How does a binder hold on to a surface that is mostly charge, with only small greasy patches between? That is the problem posed by this site on a DUF6520 family protein from Empedobacter. An exposed strand carries acids and bases almost side by side, and the loops around it add more acids, a few leucines and a phenylalanine. Our binder is an antibody Fv. I call its heavy and light variable domains HC and LC, and number each chain sequentially from its first residue.

Target sequence: MKTNFKQIILPAVIIMMGTGAAFATNQAKQNESKLAIVPGYIYNTELKSCEEVRMCSTEGNEICTLNDLPTGQQVFDLNNPGEFNTCSTILFKP

Starting design, HC then LC: VH: QVQLVESGGGLVQPGGSLRLSCAASGFTFRYRSMSWVRQAPGKGLEWVSAISDSGDSTYYADSVKGRFTISRDNSKNTLYLQMNSLRAEDTAVYYCARIVKFFRGRILTLVWGQGTLVTVSS VL: QSALTQPASVSGSPGQSITISCTGTSSDIGGGDSVSWYQQHPGKAPKLMIYGVSRRPSGVSNRFSGSKSGNTASLTISGLQAGDEADYYCSSYVSSEKKFVFGTGTKVEIK

Predicted complex (target, then binder):
């Protein structure tokens, strides 16, 4: 009885609290993802260094490319702090 | 292959106006900050102006501020320099340059084309 | 905006090493690592030889090297050859003002 009533109310309360908390959590995560916009790089063979070519996101579900299409040239982050010549860390569409 | 082709130079009288164009290819122009650099005959290099990738931010050397306007059209991959109230000391070869960035924007350099000559003479 | 200071000329014999200085302030050379060097032969556009203080583009000989200490950057050309006779310009970036600045230029002569 108590368990079933709490389970029924808990799902409804969790949905209501979850909706409000998920909304606040989504806004916080969206703000955190907005703060995670970073320069994206492609290796420049003439200058022998990873050149910044656009801004990308550290989070997402689509890769960062020059033309915003999944078939475009992929844009990466630097592999290490201070790295000039290796850029293969995956970044996402901002 | 990256190319920057400047055009629109010529002879103009003091107080006149001229608009330079720079056609860009071989890179994604809309993501690149751009610049103008000039060199008077027999003299050194002088930085003139820069513009952000969107065109929202513009910067000028004190020698041209208020007389020159940098602009861009990202749909045409073209950079512009509108030069007004021209003076004899503006006589120079004008180079279109792209601003190349490394190391999270901590290292910048300029790479430019072959230039176009502007002569301001009465 | 004051130009960066370079000697007007530097000379050397074939096979020698020479060094060109480029002196600025804490706002430019001393304020960051956006130091570049350009070589210009007569009638030609300047060619990028060094960027980021010491980095060489593809096709630039390792006889060209760059460094800096405090507010002074240096370009060293080792094994001088006739083809090195040209004008050389340094540049830096003033991040507080979002502006570039060039040096006064140095003529390298082979004697």
């Amino acid at each position: 009885m108590k368990t079933n009533f709490k389970q029924i109310i808990l799902p409804a309360v969790i949905i209501m609290m979850g909706t409000g908390a998920a909304f606040a959590t989504n806004q916080a995560k969206q703000n955190e993802s907005k703060l995670a916009i970073v320069p994206g790089y492609i290796y420049n063979t003439e200058l022998k260094s990873c050149e910044e070519v656009r801004m990308c996101s550290t989070e997402g579900n689509e890769i960062c490319t020059l033309n915003d299409l999944p078939t475009g040239q992929q844009v990466f982050d630097l592999n290490n702090p201070g790295e000039f010549n290796t850029c293969s860390t995956i970044l996402f569409k901002p | 292959q990256v190319q920057l082709v400047e055009s629109g130079g010529g002879l103009v009288q003091p107080g006149g106006s001229l608009r330079l164009s720079c056609a860009a290819s071989g890179f994604t122009f809309r993501y690149r900050s751009m610049s103008w650099v000039r060199q008077a005959p027999g003299k050194g290099l002088e930085w003139v102006s820069a513009i952000s990738d969107s065109g929202d931010s513009t910067y000028y050397a004190d020698s041209v501020k208020g007389r020159f306007t940098i602009s861009r059209d990202n749909s045409k991959n073209t950079l512009y320099l509108q030069m007004n109230s021209l003076r004899a000391e503006d006589t120079a070869v004008y180079y279109c340059a792209r601003i190349v960035k490394f190391f999270r924007g901590r290292i910048l350099t300029l790479v430019w084309g072959q230039g176009t000559l502007v002569t301001v003479s009465s | 905006q004051s130009a960066l200071t370079q000697p007007a000329s530097v000379s050397g014999s074939p096979g020698q090493s020479i060094t060109i200085s480029c002196t600025g302030t804490s706002s430019d050379i001393g304020g960051g690592d956006s130091v570049s060097w350009y070589q210009q032969h007569p009638g030609k556009a300047p060619k990028l030889m060094i960027y980021g203080v010491s980095r060489r583009p593809s096709g630039v000989s390792n006889r060209f090297s760059g460094s800096k200490s405090g507010n002074t950057a240096s370009l060293t050309i080792s094994g001088l050859q006739a083809g090195d006779e040209a004008d050389y310009y340094c540049s830096s970036y003033v991040s507080s003002e979002k502006k570039f600045v060039f040096g006064t230029g140095t003529k390298v002569e082979i004697k």

In the starting model, arginines face the acids: HC R30 pairs with target D68, HC R32 and R98 with E51, and HC R104 with D77. CDR-H3 also lays V100, F102, F103 and I107 over target L47 and F84 and their neighbors. LC Y51, R55, P57 and S58 cover the stretch from E46 to S49. Everything here, structures and binding outcomes alike, is computed, and none of it is an experimental finding.

## Variant 1: HC K101N with LC Y51M

HC K101, in CDR-H3, shares a backbone-to-backbone hydrogen bond with target E52 and rests its side chain there. LC Y51, a framework residue beside CDR-L2, packs against target L47 and hydrogen-bonds to the L47 backbone and to S49.

The pair of replacements is likely a large setback, so the working design stays as it is. The model finds no reliable placement for this variant, so we have no new contacts to read. One plausible factor is that methionine lacks tyrosine's polar hydroxyl, but the two replacements cannot be separated.

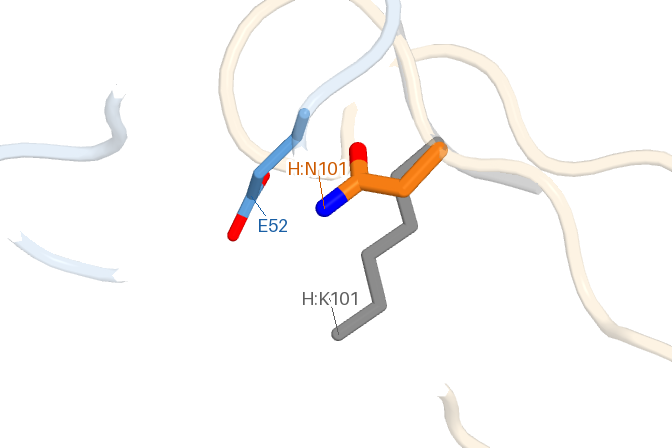
HC K101N laid onto the earlier design's pose near target E52, with the old side chain gray, the new one orange and the target blue. Only one of the repeated predictions is pictured each time, with dashes for its possible hydrogen bonds; a bond that most other predictions lack is treated as absent in the text.

## Variant 2: HC T28E with HC F102L

HC T28, in CDR-H1, only grazes target L66. HC F102, in CDR-H3, spreads over target L47, S49, C50, E51 and F84.

Carrying both replacements, the binder forms an interaction with the target that is predicted to be stronger than before, and this variant becomes the working design. E28 now packs on L66, while L102 keeps only L47 and E51. The binder also shifts, and HC Y31 loses L66 while LC Y51 and R55 lose their hydrogen bonds to S49. On paper that is a net loss of contact, so the contacts don't explain the gain. Perhaps the smaller leucine lets the loop settle better.

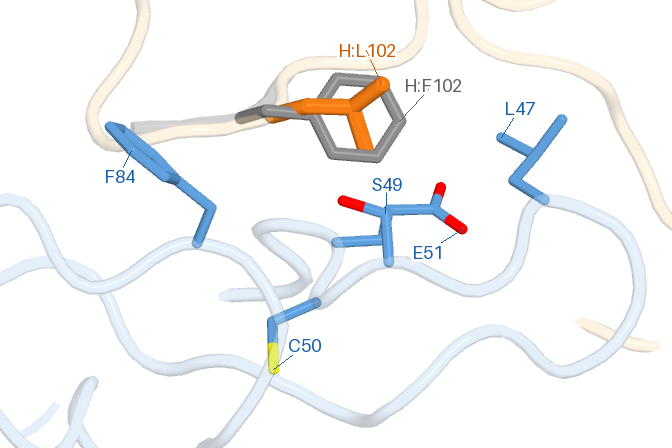
HC F102L with target L47, S49, C50, E51 and F84.

## Variant 3: LC R55K

LC R55 sits in CDR-L2. In the current pose it has only marginal contact with target F84.

Predicted binding by the R55K variant resembles that of the working design, which is kept. K55 packs on F84 a little more firmly. The positive charge is preserved, and arginine was doing little here, which may be why so little changes.

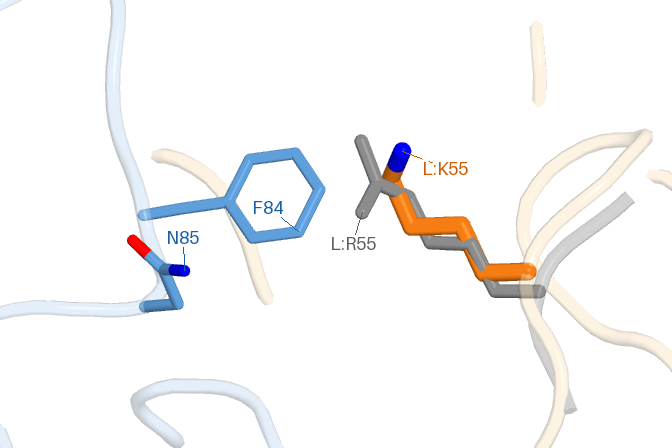
LC R55K with target F84 and N85.

## Variant 4: HC R98S with LC Y51K

HC R98, in CDR-H3, forms a salt bridge with target E51. LC Y51 still packs on L47 and hydrogen-bonds to its backbone.

For the binder carrying both replacements, association with the target is predicted to be strongly disfavored relative to the working design, which stands. Again the model cannot settle on a way to dock the two. Serine has no charge to offer E51, a likely part of the problem, though Y51K may share the blame.

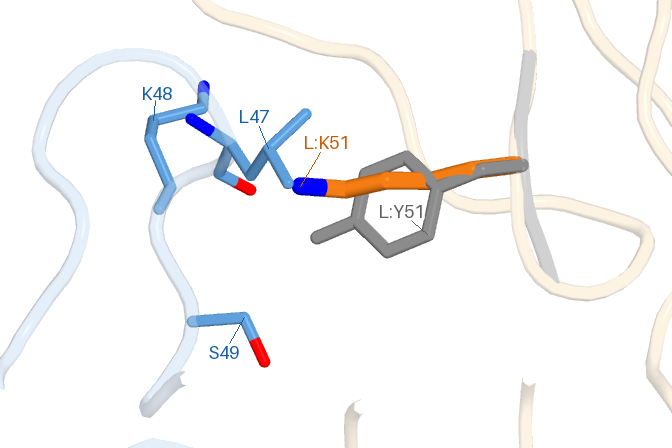
LC Y51K laid onto the earlier design's pose, with target L47, K48 and S49.

## Variant 5: HC R30W with LC Y51K

HC R30, in CDR-H1, has mixed surroundings: a salt bridge with target D68, but also target R54, a like charge, close by. LC Y51 has the same role as in the previous variant.

Together these replacements are likely a large setback, and the working design is unchanged. No dependable pose emerges. Tryptophan would escape the repulsion from R54, but it is neutral and cannot pair with D68, which may cost more. Y51K is present here too, so neither replacement can be singled out.

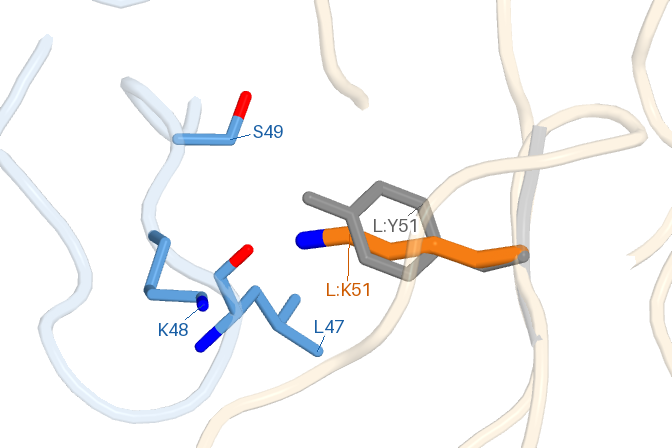
LC Y51K laid onto the earlier design's pose, with target L47, K48 and S49.

## Variant 6: HC L108A with LC K98N

Neither residue has a lasting contact with the target. HC L108 is in CDR-H3 and LC K98 in CDR-L3.

Carrying the pair, the binder forms a computed interaction with the target that is stronger than that of the working design, and we carry both replacements forward. A108 and N98 make no steady contacts either. What changes is the pose: LC Y51 regains its hydrogen bond to target S49. The benefit may therefore be indirect, and the contacts don't say which replacement brings it.

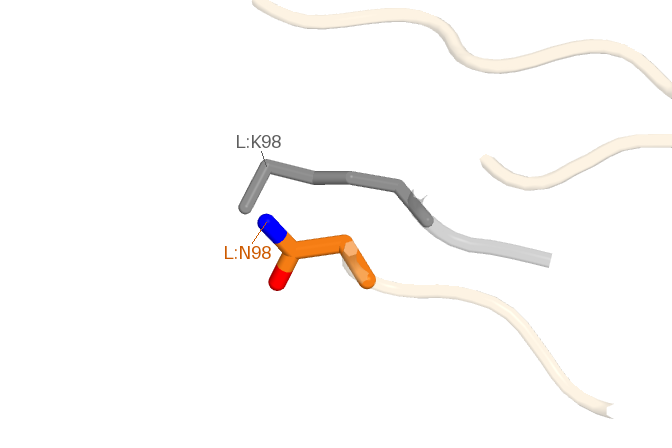
LC K98N, with no target residue close enough to be drawn.

## Variant 7: HC I107R

HC I107, in CDR-H3, packs on target F84.

Binding by the I107R variant is predicted to trail that of the working design, plainly though not drastically, so isoleucine stays. R107 has no steady target contact, and the shifted pose gives up the bond between LC Y51 and S49. A charged side chain is probably a poor substitute for a greasy one against F84.

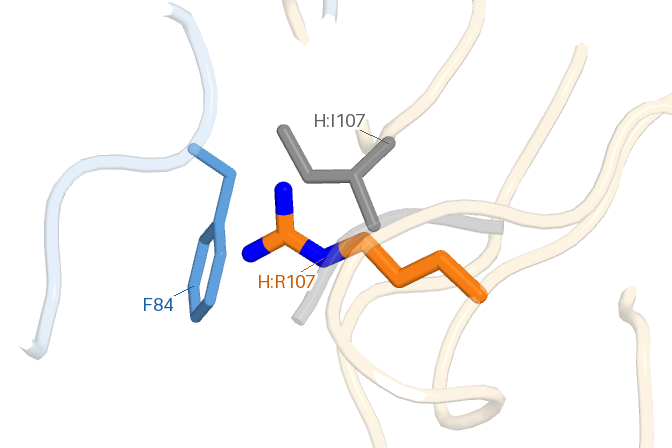
HC I107R with target F84.

## Variant 8: HC V100Y with LC R55H

HC V100, in CDR-H3, packs on target L47 and E51. LC R55 now packs properly on F84.

For the binder carrying both, association with the target is expected to be strongly disfavored over the working design, which is retained. Yet Y100 still touches L47 and E51, and H55 still touches F84. HC Y31 even regains L66, while LC Y51 loses S49 again. These contacts don't account for so large a drop. Tyrosine's extra bulk at 100 is one possibility.

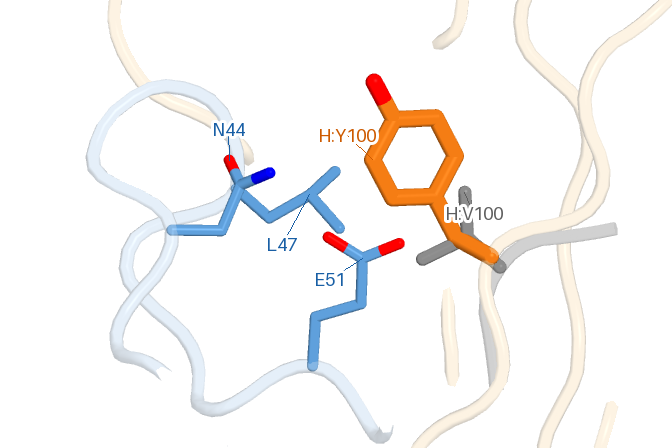
HC V100Y with target N44, L47 and E51.

## Variant 9: HC I107F

Back to HC I107 and its packing on target F84, this time with an aromatic replacement.

I107F is likely a large setback, and the working design keeps isoleucine. F107 does pack on F84, so simple contact is not what is missing. The larger, flat ring may fit this spot poorly, but the contact list cannot confirm it.

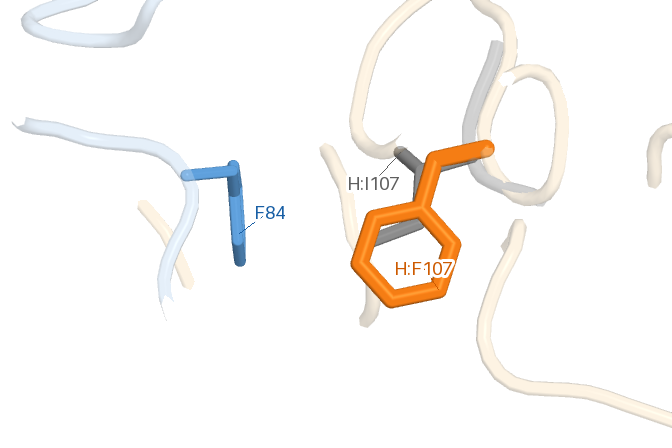
HC I107F with target F84.

## Variant 10: LC S58N

LC S58, in CDR-L2, shares a backbone-to-backbone hydrogen bond with target E46 and packs there. Its side chain also hydrogen-bonds to the backbone of T45.

Carrying S58N, the binder forms an interaction with the target that is predicted to be stronger than that of the working design, and N58 is carried forward. The backbone bond to E46 survives. The T45 bond goes, and packing on K48 appears as the pose shifts. Asparagine is larger than serine and still polar, which probably helps it cover both E46 and K48.

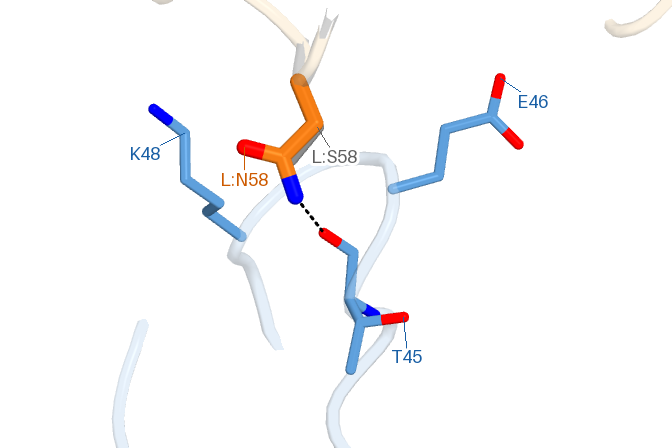
LC S58N, the old binder laid onto the new pose, with target T45, E46 and K48.

## Variant 11: HC R98N with HC L102Y

HC R98 holds its salt bridge with target E51. HC L102 now packs on E51 and F84.

Predicted binding by this variant trails that of the working design by a wide margin, so both old residues stay. The model offers no trustworthy pose. Asparagine is polar but uncharged, so the likely loss of the charge pairing with E51 is one candidate reason; L102Y may contribute.

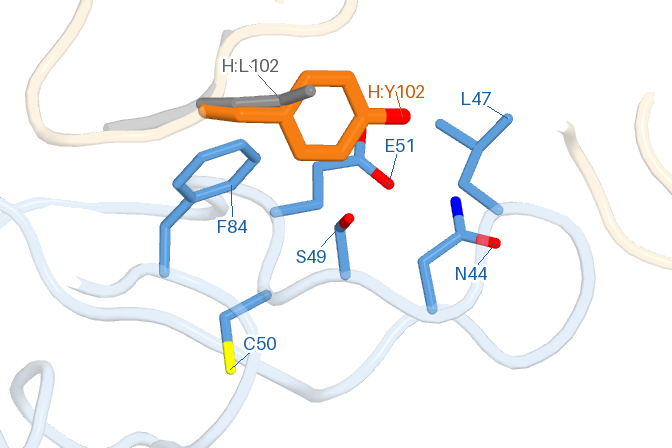
HC L102Y laid onto the earlier design's pose, with target N44, L47, S49, C50, E51 and F84.

## Variant 12: HC R30H with LC R55K

HC R30 is paired with target D68, and LC R55 packs on F84.

For the binder carrying both replacements, association with the target is predicted to be strongly disfavored relative to the working design, which we keep. H30 makes no steady contact, so the D68 salt bridge is gone. K55 still packs on F84, while HC F103 loses E83. Histidine is shorter than arginine and often neutral, a plausible handicap opposite an acid, but this pairing alone cannot assign the cost.

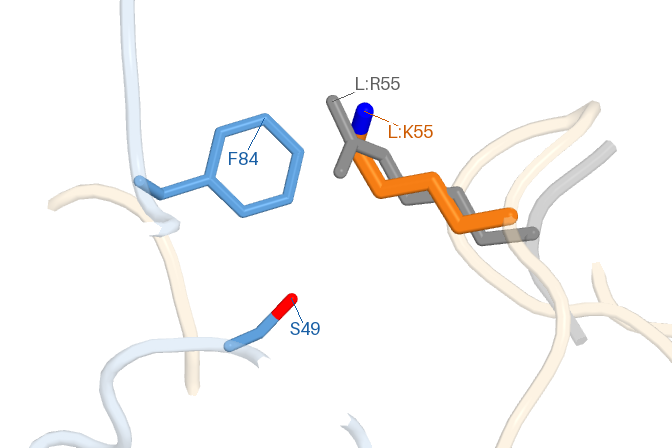
LC R55K with target S49 and F84.

## Variant 13: LC R55K

This is the earlier single replacement, now tried in a changed working design where R55 packs on target F84 instead of grazing it.

Here R55K is likely a large setback, and arginine remains. K55 still packs on F84, and the pose shifts. Arginine's broad, flat end group may suit the aromatic ring better than lysine does, which would matter only once R55 is truly engaged.

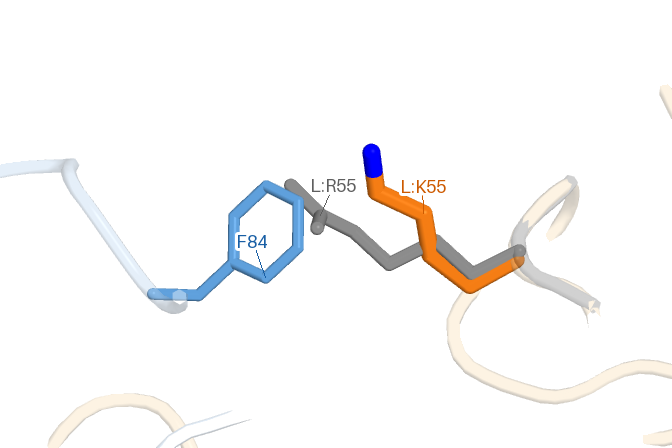
LC R55K, the old binder laid onto the new pose, with target F84.

## Variant 14: HC G105N with LC Y51S

HC G105, in CDR-H3, just brushes target Y41. LC Y51 packs on L47 and S49, and hydrogen-bonds to S49 and to the L47 backbone.

Carrying both replacements, the binder forms an interaction with the target that is predicted to be far weaker than that of the working design, which is unchanged. No pose can be relied on. Serine keeps a hydroxyl but has no ring to cover L47, a likely weakness, though G105N is not cleared.

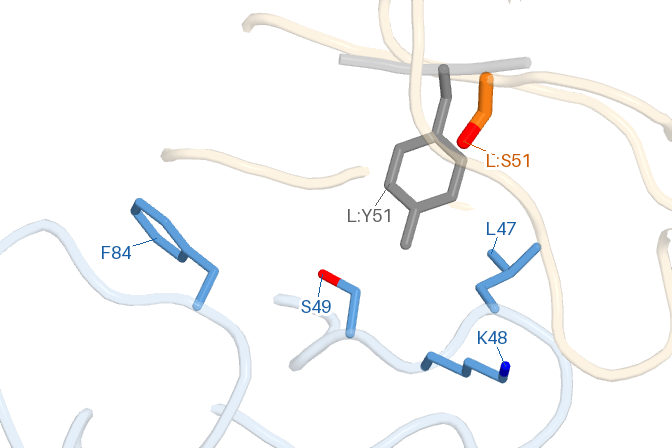
LC Y51S with target L47, K48, S49 and F84.

## Variant 15: HC E28H with LC N98D

HC E28 packs on target L66. LC N98 skims T3.

Predicted binding by this variant falls far behind that of the working design, so E28 and N98 stay. H28 still packs on L66, and HC Y31 gains a hydrogen bond to the L66 backbone. D98 touches nothing steadily, and HC F103 loses E83. Those modest changes don't explain the size of the drop.

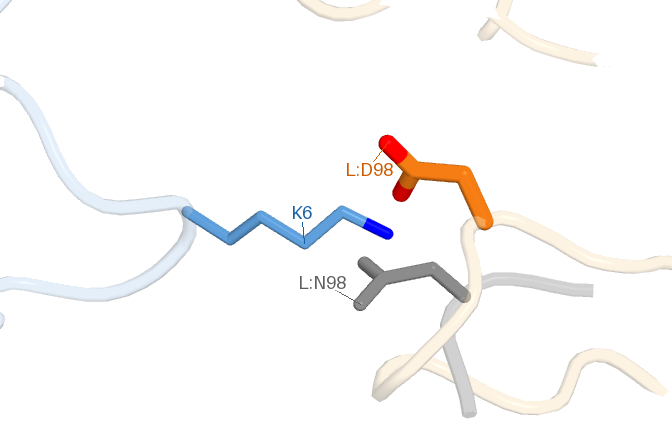
LC N98D, the old binder laid onto the new pose, with target K6.

## Variant 16: HC D56M with LC E97W

HC D56, in CDR-H2, has no steady target contact. LC E97, in CDR-L3, lightly touches target K6.

For the binder carrying both, association with the target is predicted to be disfavored relative to the working design, plainly but not severely, and neither replacement is adopted. M56 and W97 make no steady contacts, and the pose shifts. Losing an acid near K6 may hurt a little, but the evidence is thin.

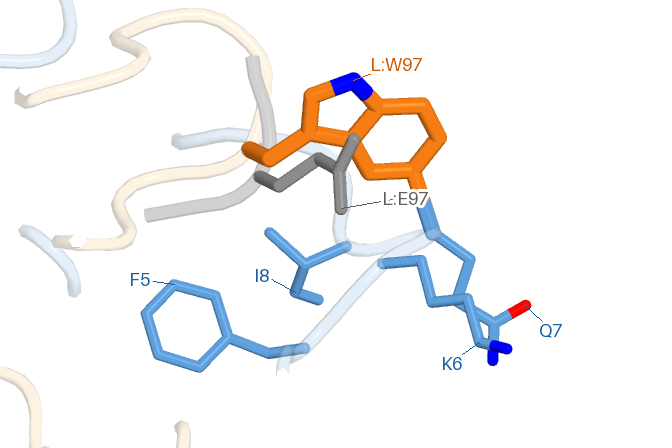
LC E97W, the old binder laid onto the new pose, with target F5, K6, Q7 and I8.

The overall best is therefore the working design from variant 10, which carries HC T28E, F102L and L108A with LC K98N and S58N. It is predicted to bind far better than the starting design.

Final design, HC then LC: VH: QVQLVESGGGLVQPGGSLRLSCAASGFEFRYRSMSWVRQAPGKGLEWVSAISDSGDSTYYADSVKGRFTISRDNSKNTLYLQMNSLRAEDTAVYYCARIVKLFRGRIATLVWGQGTLVTVSS VL: QSALTQPASVSGSPGQSITISCTGTSSDIGGGDSVSWYQQHPGKAPKLMIYGVSRRPNGVSNRFSGSKSGNTASLTISGLQAGDEADYYCSSYVSSENKFVFGTGTKVEIK

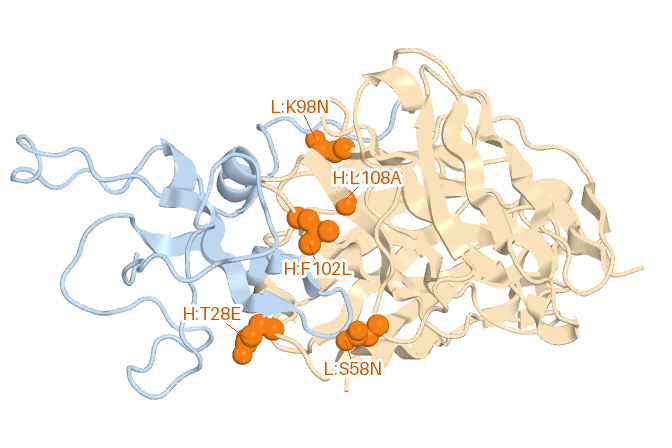
The whole final complex, target pale blue and binder pale orange, with the side chains that differ from the start as orange spheres.

## What this target wants from a binder

The predictions favor arginines opposite the target's acids: HC R30 at D68, and HC R98 at E51. Every neutral or weakly basic substitute tried there does badly, though always alongside another replacement. HC R32 and R104 make similar pairings with E51 and D77 but were never tested.

LC Y51 looks valuable as a ring and a hydroxyl together, covering L47 and bonding to its backbone and to S49. Methionine, lysine and serine all coincide with large predicted losses, again in company.

Against F84, the clearest lesson is HC I107: tested alone, both arginine and phenylalanine are predicted to be worse, so a mid-sized greasy side chain is favored. LC R55 is best left as arginine once it packs on F84; lysine was harmless only when that contact was marginal. At HC 102, leucine arrives with a gain and tyrosine with a loss, but neither was tested alone.

At LC 58, asparagine is favored over serine on its own evidence, beside E46 and K48. HC E28 against L66 is promising but unisolated.

Avoid trading away charges that face the acids, or adding bulk to CDR-H3 just because it still makes contact. And treat residues far from the target with care, since replacements there can accompany a shift of the whole pose, for better or worse.